# Nanobody design against a Bacteroidota AP2/ERF domain-containing protein

The surface covered by the starting nanobody consisted of one face of a helix, a neighbouring strand and a loop, with hydrophobic side chains lying among charged ones. It belongs to an AP2/ERF domain-containing protein from Bacteroidota, and the sequence used may be a single domain. All structures and outcomes here were computed, and none was measured.

Target sequence: MEKKGRPATKPPTLKEGFYLEVRSKGSSTGVKIRRDTKAEMEFAVRQYEKSKTVTYLGEVKAGRWVDGKNAGKKT

Starting nanobody: QVQLVESGGGLVQPGGSLRLSCAASRSISLLSEMGWYRQAPGKERESVASHITGRSPNYADSVKGRFTISRDNAKNTVYLQMNSLKPEDTAVYYCTTRYFFESPDSWGQGTQVTVSS

Structure prediction before any mutation:
């Protein structure tokens, strides 16, 4: 098992997965929510949108956004 | 299911402008794609404008430079700005949306645009 030392200086890449921004109504800031699968993200969207403003940021694969609002961008 | 209501159609002279609106019943911040189609009597429905979230809009050659698709997330509304209208633009215009987590595309009931002198 390979152990990494302190990782703080490596380029930040987001963990692979699906990302949603969740923001309270009237707030200019939100939080990023991650899920492992599309089905779990769909469930999260349905739950949060009942009371929050949600924005689908996209899926991250290999350091890139493959769909969503950020599609085509590097993380 | 998402409900879409188009508006803004009407009778306009050649060279005139119209702005079509498409009000959605669900937040459009979750759209994966939005678009406008049109159908003239006796013709097949054709794509006019489409926009996949995160990419550039696409337009039919017949409307490039004259029509612009846009959106206002705060108003949950998709728009089609139509300038320099021609009689050939006469048709019923339909808004369409697709959400990231919704399988079937949604369509509105259409709004009539008539370009006549």

Numbering runs sequentially along each chain and follows no antibody scheme. In the nanobody's CDR1, R26 formed a salt bridge with target E49, S29 hydrogen-bonded to the backbone of target V54, and L30 lay against target V45 and V54. In CDR3, F100 touched target Y56 and G68, while F101 covered target K38, M41, E42, V45 and Y56.

All mutations were in the nanobody. Each design was built on and compared with the baseline, the best design up to that point.

## 1. R26Y+L30I+T53V+F100Y

R26Y+L30I+T53V+F100Y ranked worse than the starting baseline. No reliable pose emerged. Tyrosine could not reproduce R26's salt bridge with target E49, and the mutations also reshaped L30 and added a hydroxyl to F100, both packing residues. Any of these, or the CDR2 change at 53, may have contributed.

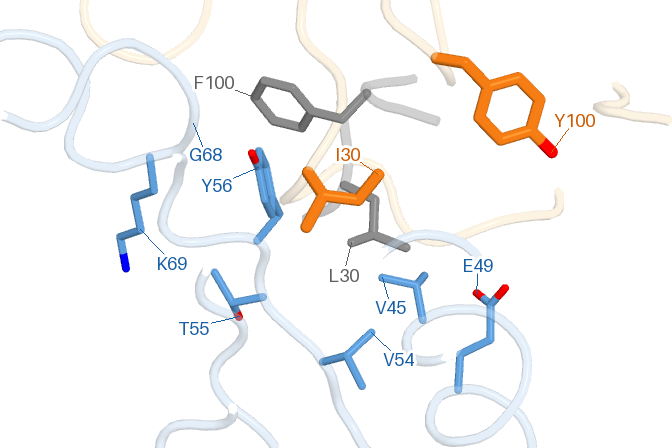
F100Y and L30I overlaid on the earlier pose near target V45, V54 and Y56, with old side chains gray, new ones orange and target residues blue. In every panel, a dashed line is a polar contact in that particular model; the text goes by what most predictions agree on, which may be fewer bonds.

## 2. I28V+L30T+Y99R

Predicted binding was weaker with I28V+L30T+Y99R. The nanobody could not be placed with confidence. Of the replaced residues, only L30 had made steady contact, so a smaller, more polar side chain against target V45 and V54 was one possible cause, though untested alone.

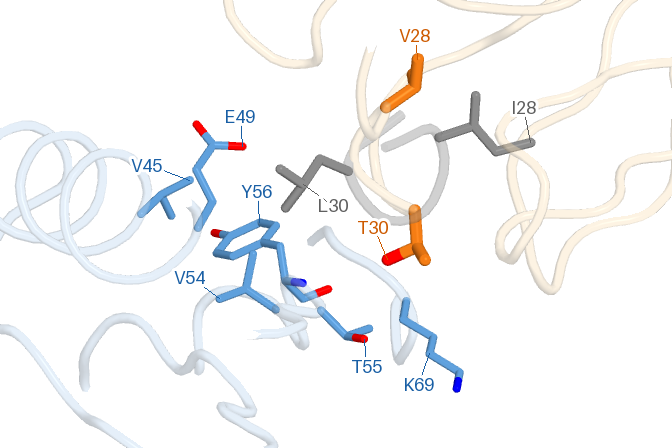
L30T and I28V overlaid on the earlier pose near target V45, E49 and V54.

## 3. L30T+S32I+E33K+Y99R

L30T+S32I+E33K+Y99R scored far above the baseline and replaced it. The pose shifted. T30 now lay against target V54 and Y56, and I32 reached that tyrosine's ring, where serine had made no steady contact. R99 gained a salt bridge with target E49, despite sitting near the like charge of target R46. K33 had no steady partner.

Nanobody S29 packed against target T55 and formed a backbone-to-backbone hydrogen bond with Y56. F100 left target G68 and covered F18, K38, M41, V45 and Y56, while F101 gave up target M41 and Y56. Since design 2 also contained L30T+Y99R, the difference lay in adding S32I+E33K, omitting I28V, or both.

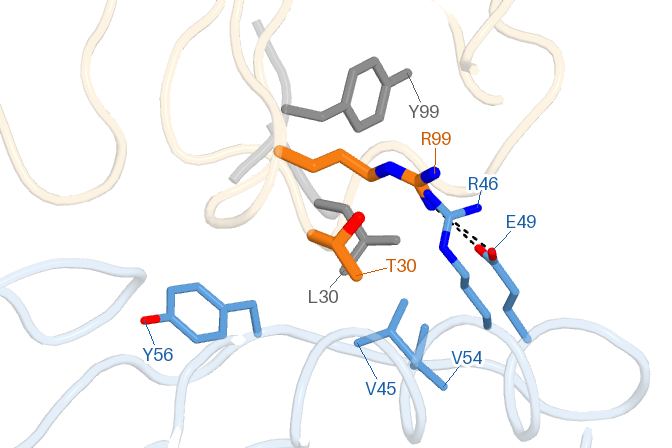
L30T and Y99R with target V45, R46, E49, V54 and Y56.

## 4. T30S+R99L+F100L+F101E

T30S+R99L+F100L+F101E was predicted to destabilize the complex severely. No dependable pose remained. The mutations removed both CDR3 rings from the target helix, the charge paired with target E49, and T30's methyl group. Glutamate at 101 may also have been repelled by target E42.

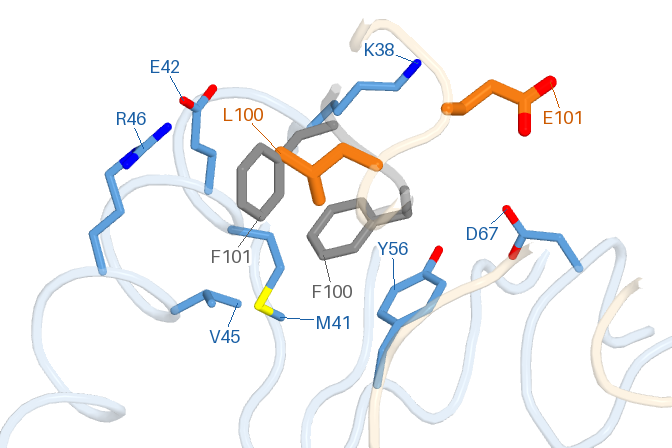
F100L and F101E overlaid on the earlier pose near target K38, M41, E42 and V45.

## 5. R26Y+F100L

With R26Y+F100L, predicted affinity was much lower. The binding mode became uncertain. R26 had only grazed target E49 in this baseline, whereas F100 spanned the helix and target Y56. Losing that broad, flat ring was the likelier cause, although R26Y was not tested separately.

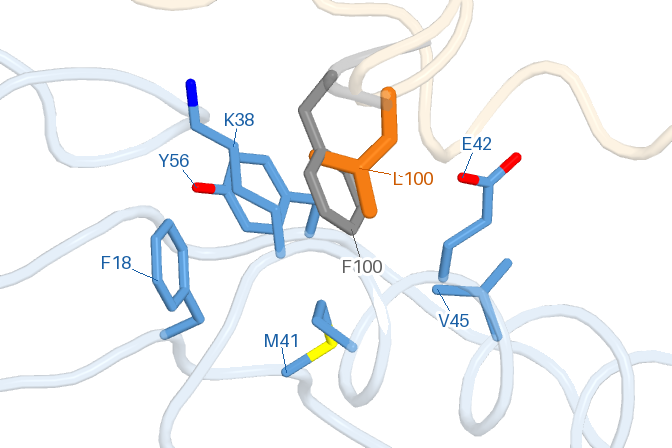
F100L with target F18, K38, M41, V45 and Y56.

## 6. S29T+F100Y+F101L

S29T+F100Y+F101L ranked far worse. These conservative-looking changes left no trustworthy pose. Threonine added a branch where nanobody S29 met the target strand, tyrosine brought a hydroxyl toward target M41 and V45, and leucine replaced the ring over target K38, E42 and V45. Their effects could not be separated.

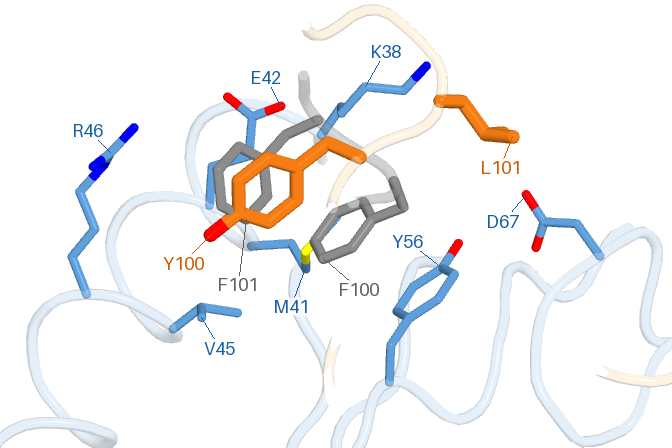
F100Y and F101L with target K38, M41, E42, V45 and Y56.

## 7. T53V+P104E

Predicted binding was much stronger with T53V+P104E, which became the baseline. In CDR2, V53 rested on target G68 and K69 just as threonine had. In CDR3, neither proline nor glutamate at 104 made steady contact. Swapping a hydroxyl for a methyl may have suited the target loop, but the unchanged contacts did not explain the gain or show which mutation produced it.

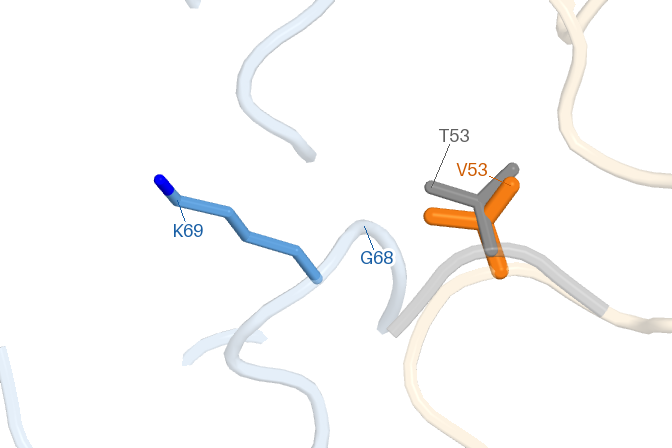
T53V with target G68 and K69.

## 8. S29T+R99Q+F100G+F101Y

S29T+R99Q+F100G+F101Y scored far below the new baseline. No convincing pose was found. Glycine removed the entire side chain that had covered target K38, M41, V45 and Y56, probably a major loss. Glutamine also lacked the charge for a salt bridge with target E49, and the changes at 29 and 101 altered further contact residues.

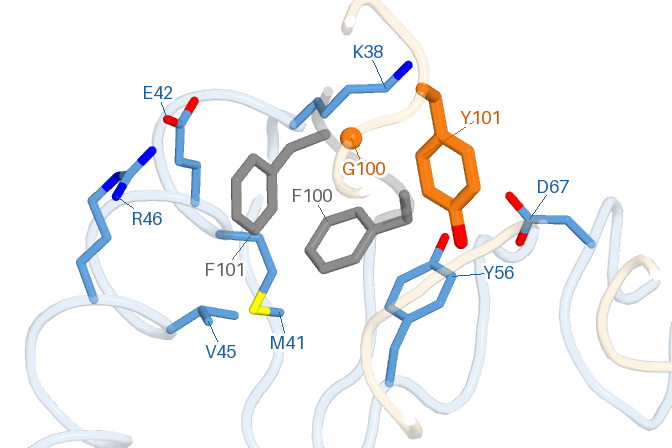
F101Y and F100G overlaid on the earlier pose near target K38, M41, V45 and Y56.

## 9. S29D+G54F+F101D

Predicted affinity fell sharply with S29D+G54F+F101D. D29 lost the backbone hydrogen bond to target Y56 and only brushed the strand, while nanobody T30 and I32 also left Y56. D101 gained a salt bridge with target R46, but lost its packing on K38 and V45 and sat near the like-charged E49. Nanobody F54 reached target G68 and K69 as V53 lost G68. The new contacts apparently could not make up for the loosened strand and missing ring.

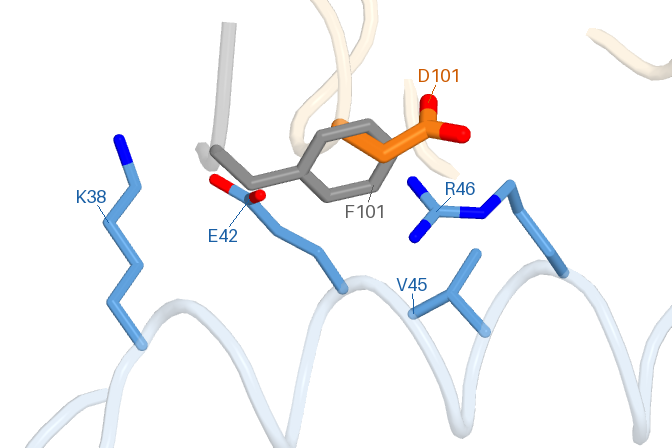
F101D with target K38, E42, V45 and R46.

## 10. S27R+G54V

S27R+G54V ranked far below the baseline. Its pose was unresolved. In CDR1, S27 had hydrogen-bonded to the backbone of target V54, a job for which a long arginine may be poorly shaped. In CDR2, valine added bulk where glycine had skimmed target G68 and K69, and may have restricted the backbone.

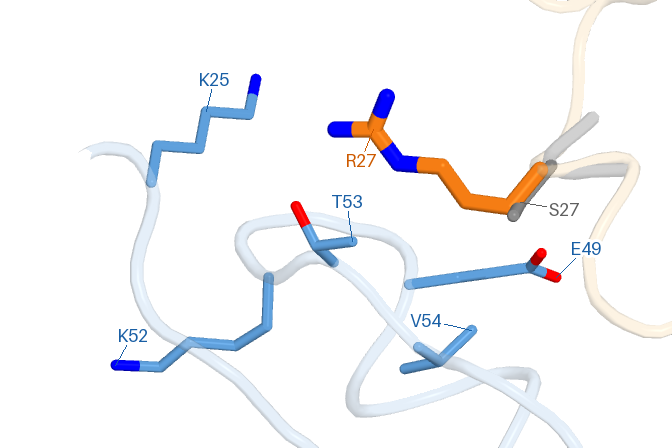
S27R with target E49, K52, T53 and V54.

## 11. S27N+I32M+V53N+G54F

For S27N+I32M+V53N+G54F, predicted binding was far weaker. There was no reliable pose to inspect. The mutations replaced S27's short hydrogen-bonding side chain, put a flexible methionine where I32 had met target Y56, and made the CDR2 patch facing target G68 and K69 bulkier and, at 53, polar. No single cause could be assigned.

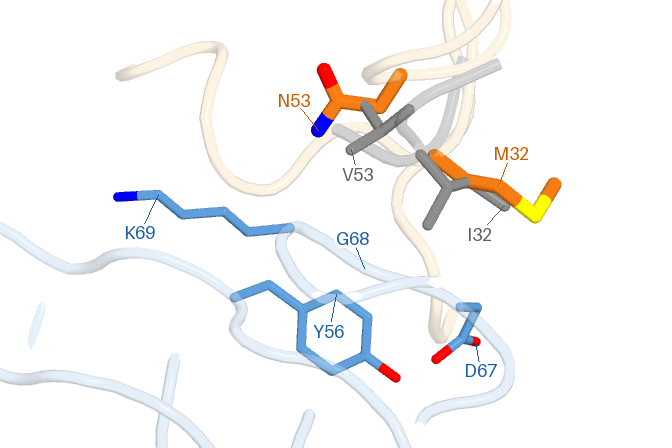
V53N and I32M with target Y56, D67, G68 and K69.

## 12. T30L+I32S+R99Y

T30L+I32S+R99Y, a return to the starting residues at these positions, scored far below the baseline. L30 kept target V45 and V54 but lost Y56, which S32 scarcely reached. Y99 made no steady contact, ending the salt bridge with target E49. Both CDR3 phenylalanines also lost target K38, and nanobody V53 lost K69. This suggested that the reverted residues had together supported the wider interface, and that K33 could not do so without them.

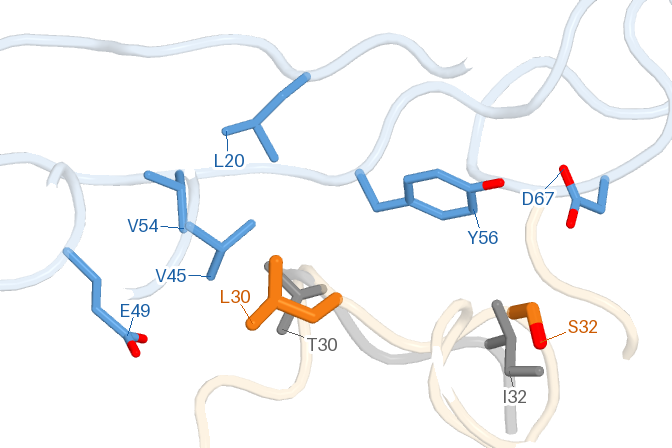
T30L and I32S with target V45, V54, Y56 and D67.

## 13. R98Q+D105P

R98Q+D105P ranked about level with the baseline and was not carried forward. Neither CDR3 position made steady contact with the target before or after. Removing a positive and a negative charge together also preserved the net charge, consistent with the small effect.

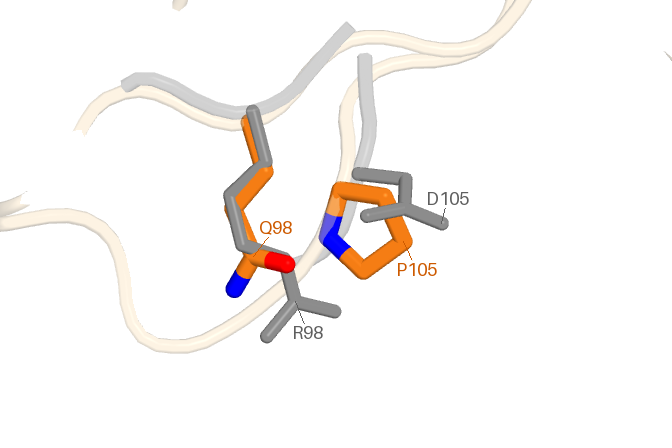
R98Q and D105P, with no target residue close enough to be drawn.

## 14. S27A+G54D

S27A+G54D was predicted to destabilize the complex greatly. Alanine lost the hydrogen bond to target V54's backbone, although nanobody S29 picked one up. D54 packed against target G68 and K69 and hydrogen-bonded to K69's backbone, but nanobody V53 lost both residues and T30 lost target V45. As in design 9, a side chain at 54 seemed to take the loop contact at its neighbour's expense.

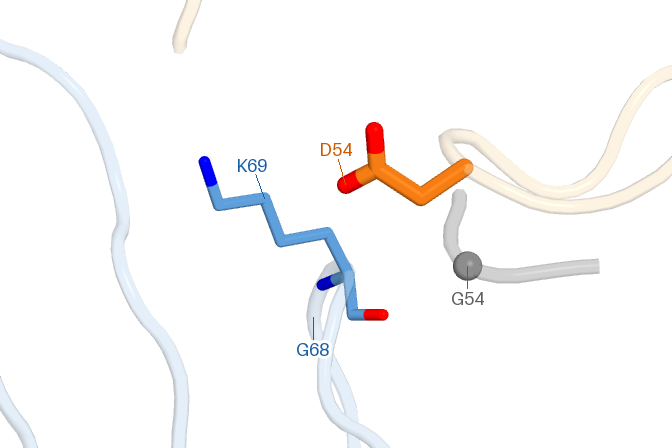
G54D with target G68 and K69.

## 15. T30N+F100R

Predicted affinity was far lower for T30N+F100R. The model gave no confident placement. Both replaced residues had packed against target V45 and Y56, a largely nonpolar patch that probably suited an amide and a charged group poorly. Arginine might also have been repelled by target K38.

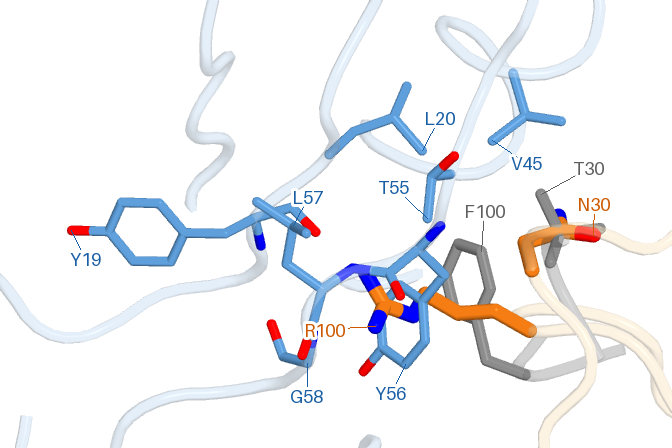
F100R and T30N overlaid on the earlier pose near target V45, T55 and Y56.

## 16. S27G+S29A+I32V+R99N

S27G+S29A+I32V+R99N ranked much worse. A29 kept serine's contacts, including the backbone bond to target Y56, which needs no hydroxyl, and V32 still touched Y56. However, G27 lost the hydrogen bond to target V54 and N99 lost the salt bridge with target E49, making these the likelier culprits. Packing also slipped at target K38, V54 and K69, and nanobody R26 approached the like-charged target R46.

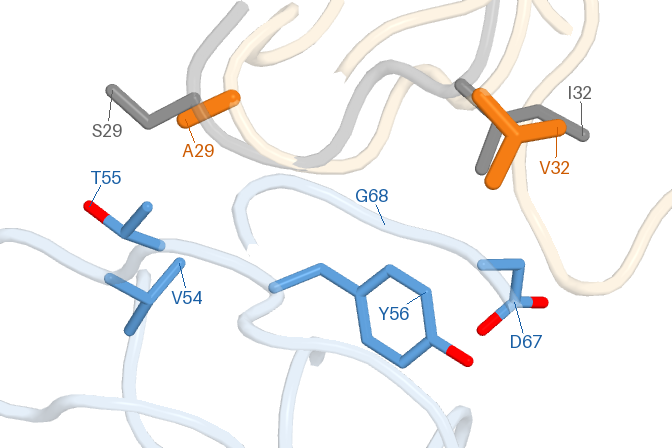
S29A and I32V with target V54, T55 and Y56.

## 17. I28V+M34Y+R98Q

I28V+M34Y+R98Q scored above the baseline and took its place. None of these positions made steady target contact before or after, so the effect was probably indirect, perhaps through the shape of CDR1 and CDR3. Nanobody R26 gained a salt bridge with target E42 and packed against R46 despite their shared charge. R99 moved away from target R46 and E49, and T30 lost target V54. No individual mutation could be credited.

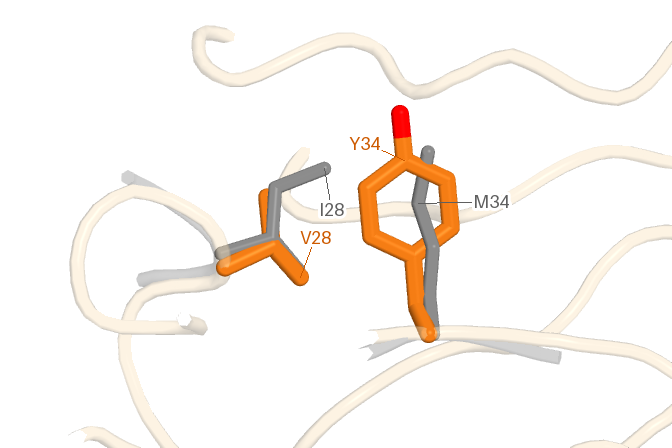
I28V and M34Y, with no target residue close enough to be drawn.

## The best design and what the target wants

Design 17 was the best overall. It ranked far better than the start, had a confidently predicted interface, and carried I28V+L30T+S32I+E33K+M34Y+T53V+R98Q+Y99R+P104E.

Final nanobody: QVQLVESGGGLVQPGGSLRLSCAASRSVSTLIKYGWYRQAPGKERESVASHIVGRSPNYADSVKGRFTISRDNAKNTVYLQMNSLKPEDTAVYYCTTQRFFESEDSWGQGTQVTVSS

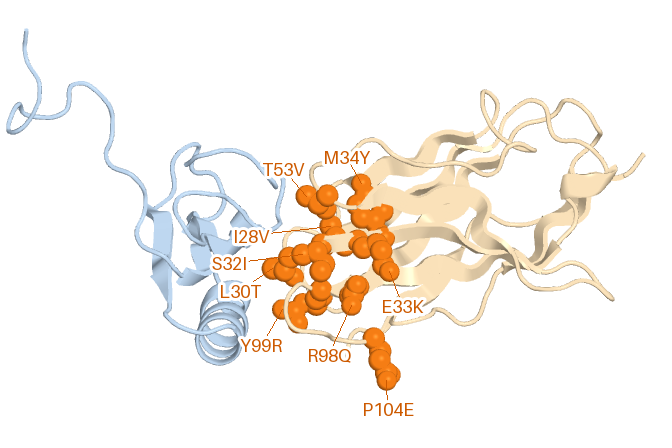
The final complex, with the target pale blue, the nanobody pale orange and side chains that differ from the start as orange spheres.

On the target helix, the predictions favored phenylalanine at nanobody positions 100 and 101. F100 finally covered target K38, M41, E42, V45 and Y56, and F101 covered K38, A39 and E42. Arginines at 26 and 99 complemented the helix's acidic residues: both paired with target E42, and R26 also with E49.

Along the target strand, they favored small CDR1 residues. Nanobody S29 hydrogen-bonded to the backbones of target V54 and Y56, T30 packed against V45 and Y56, and hydrophobic I32 supported Y56. Nearby, S27 ended up hydrogen-bonded to target E49. At target G68 and K69, the preferred CDR2 arrangement was a compact valine at 53 with glycine at 54.

The predictions argued against replacing either phenylalanine, changing S27, adding a side chain at 54, or pulling CDR1 away from target Y56 for a new polar contact elsewhere. Because mutations always came in groups, these preferences were inferred from combinations, and none was established for a single position.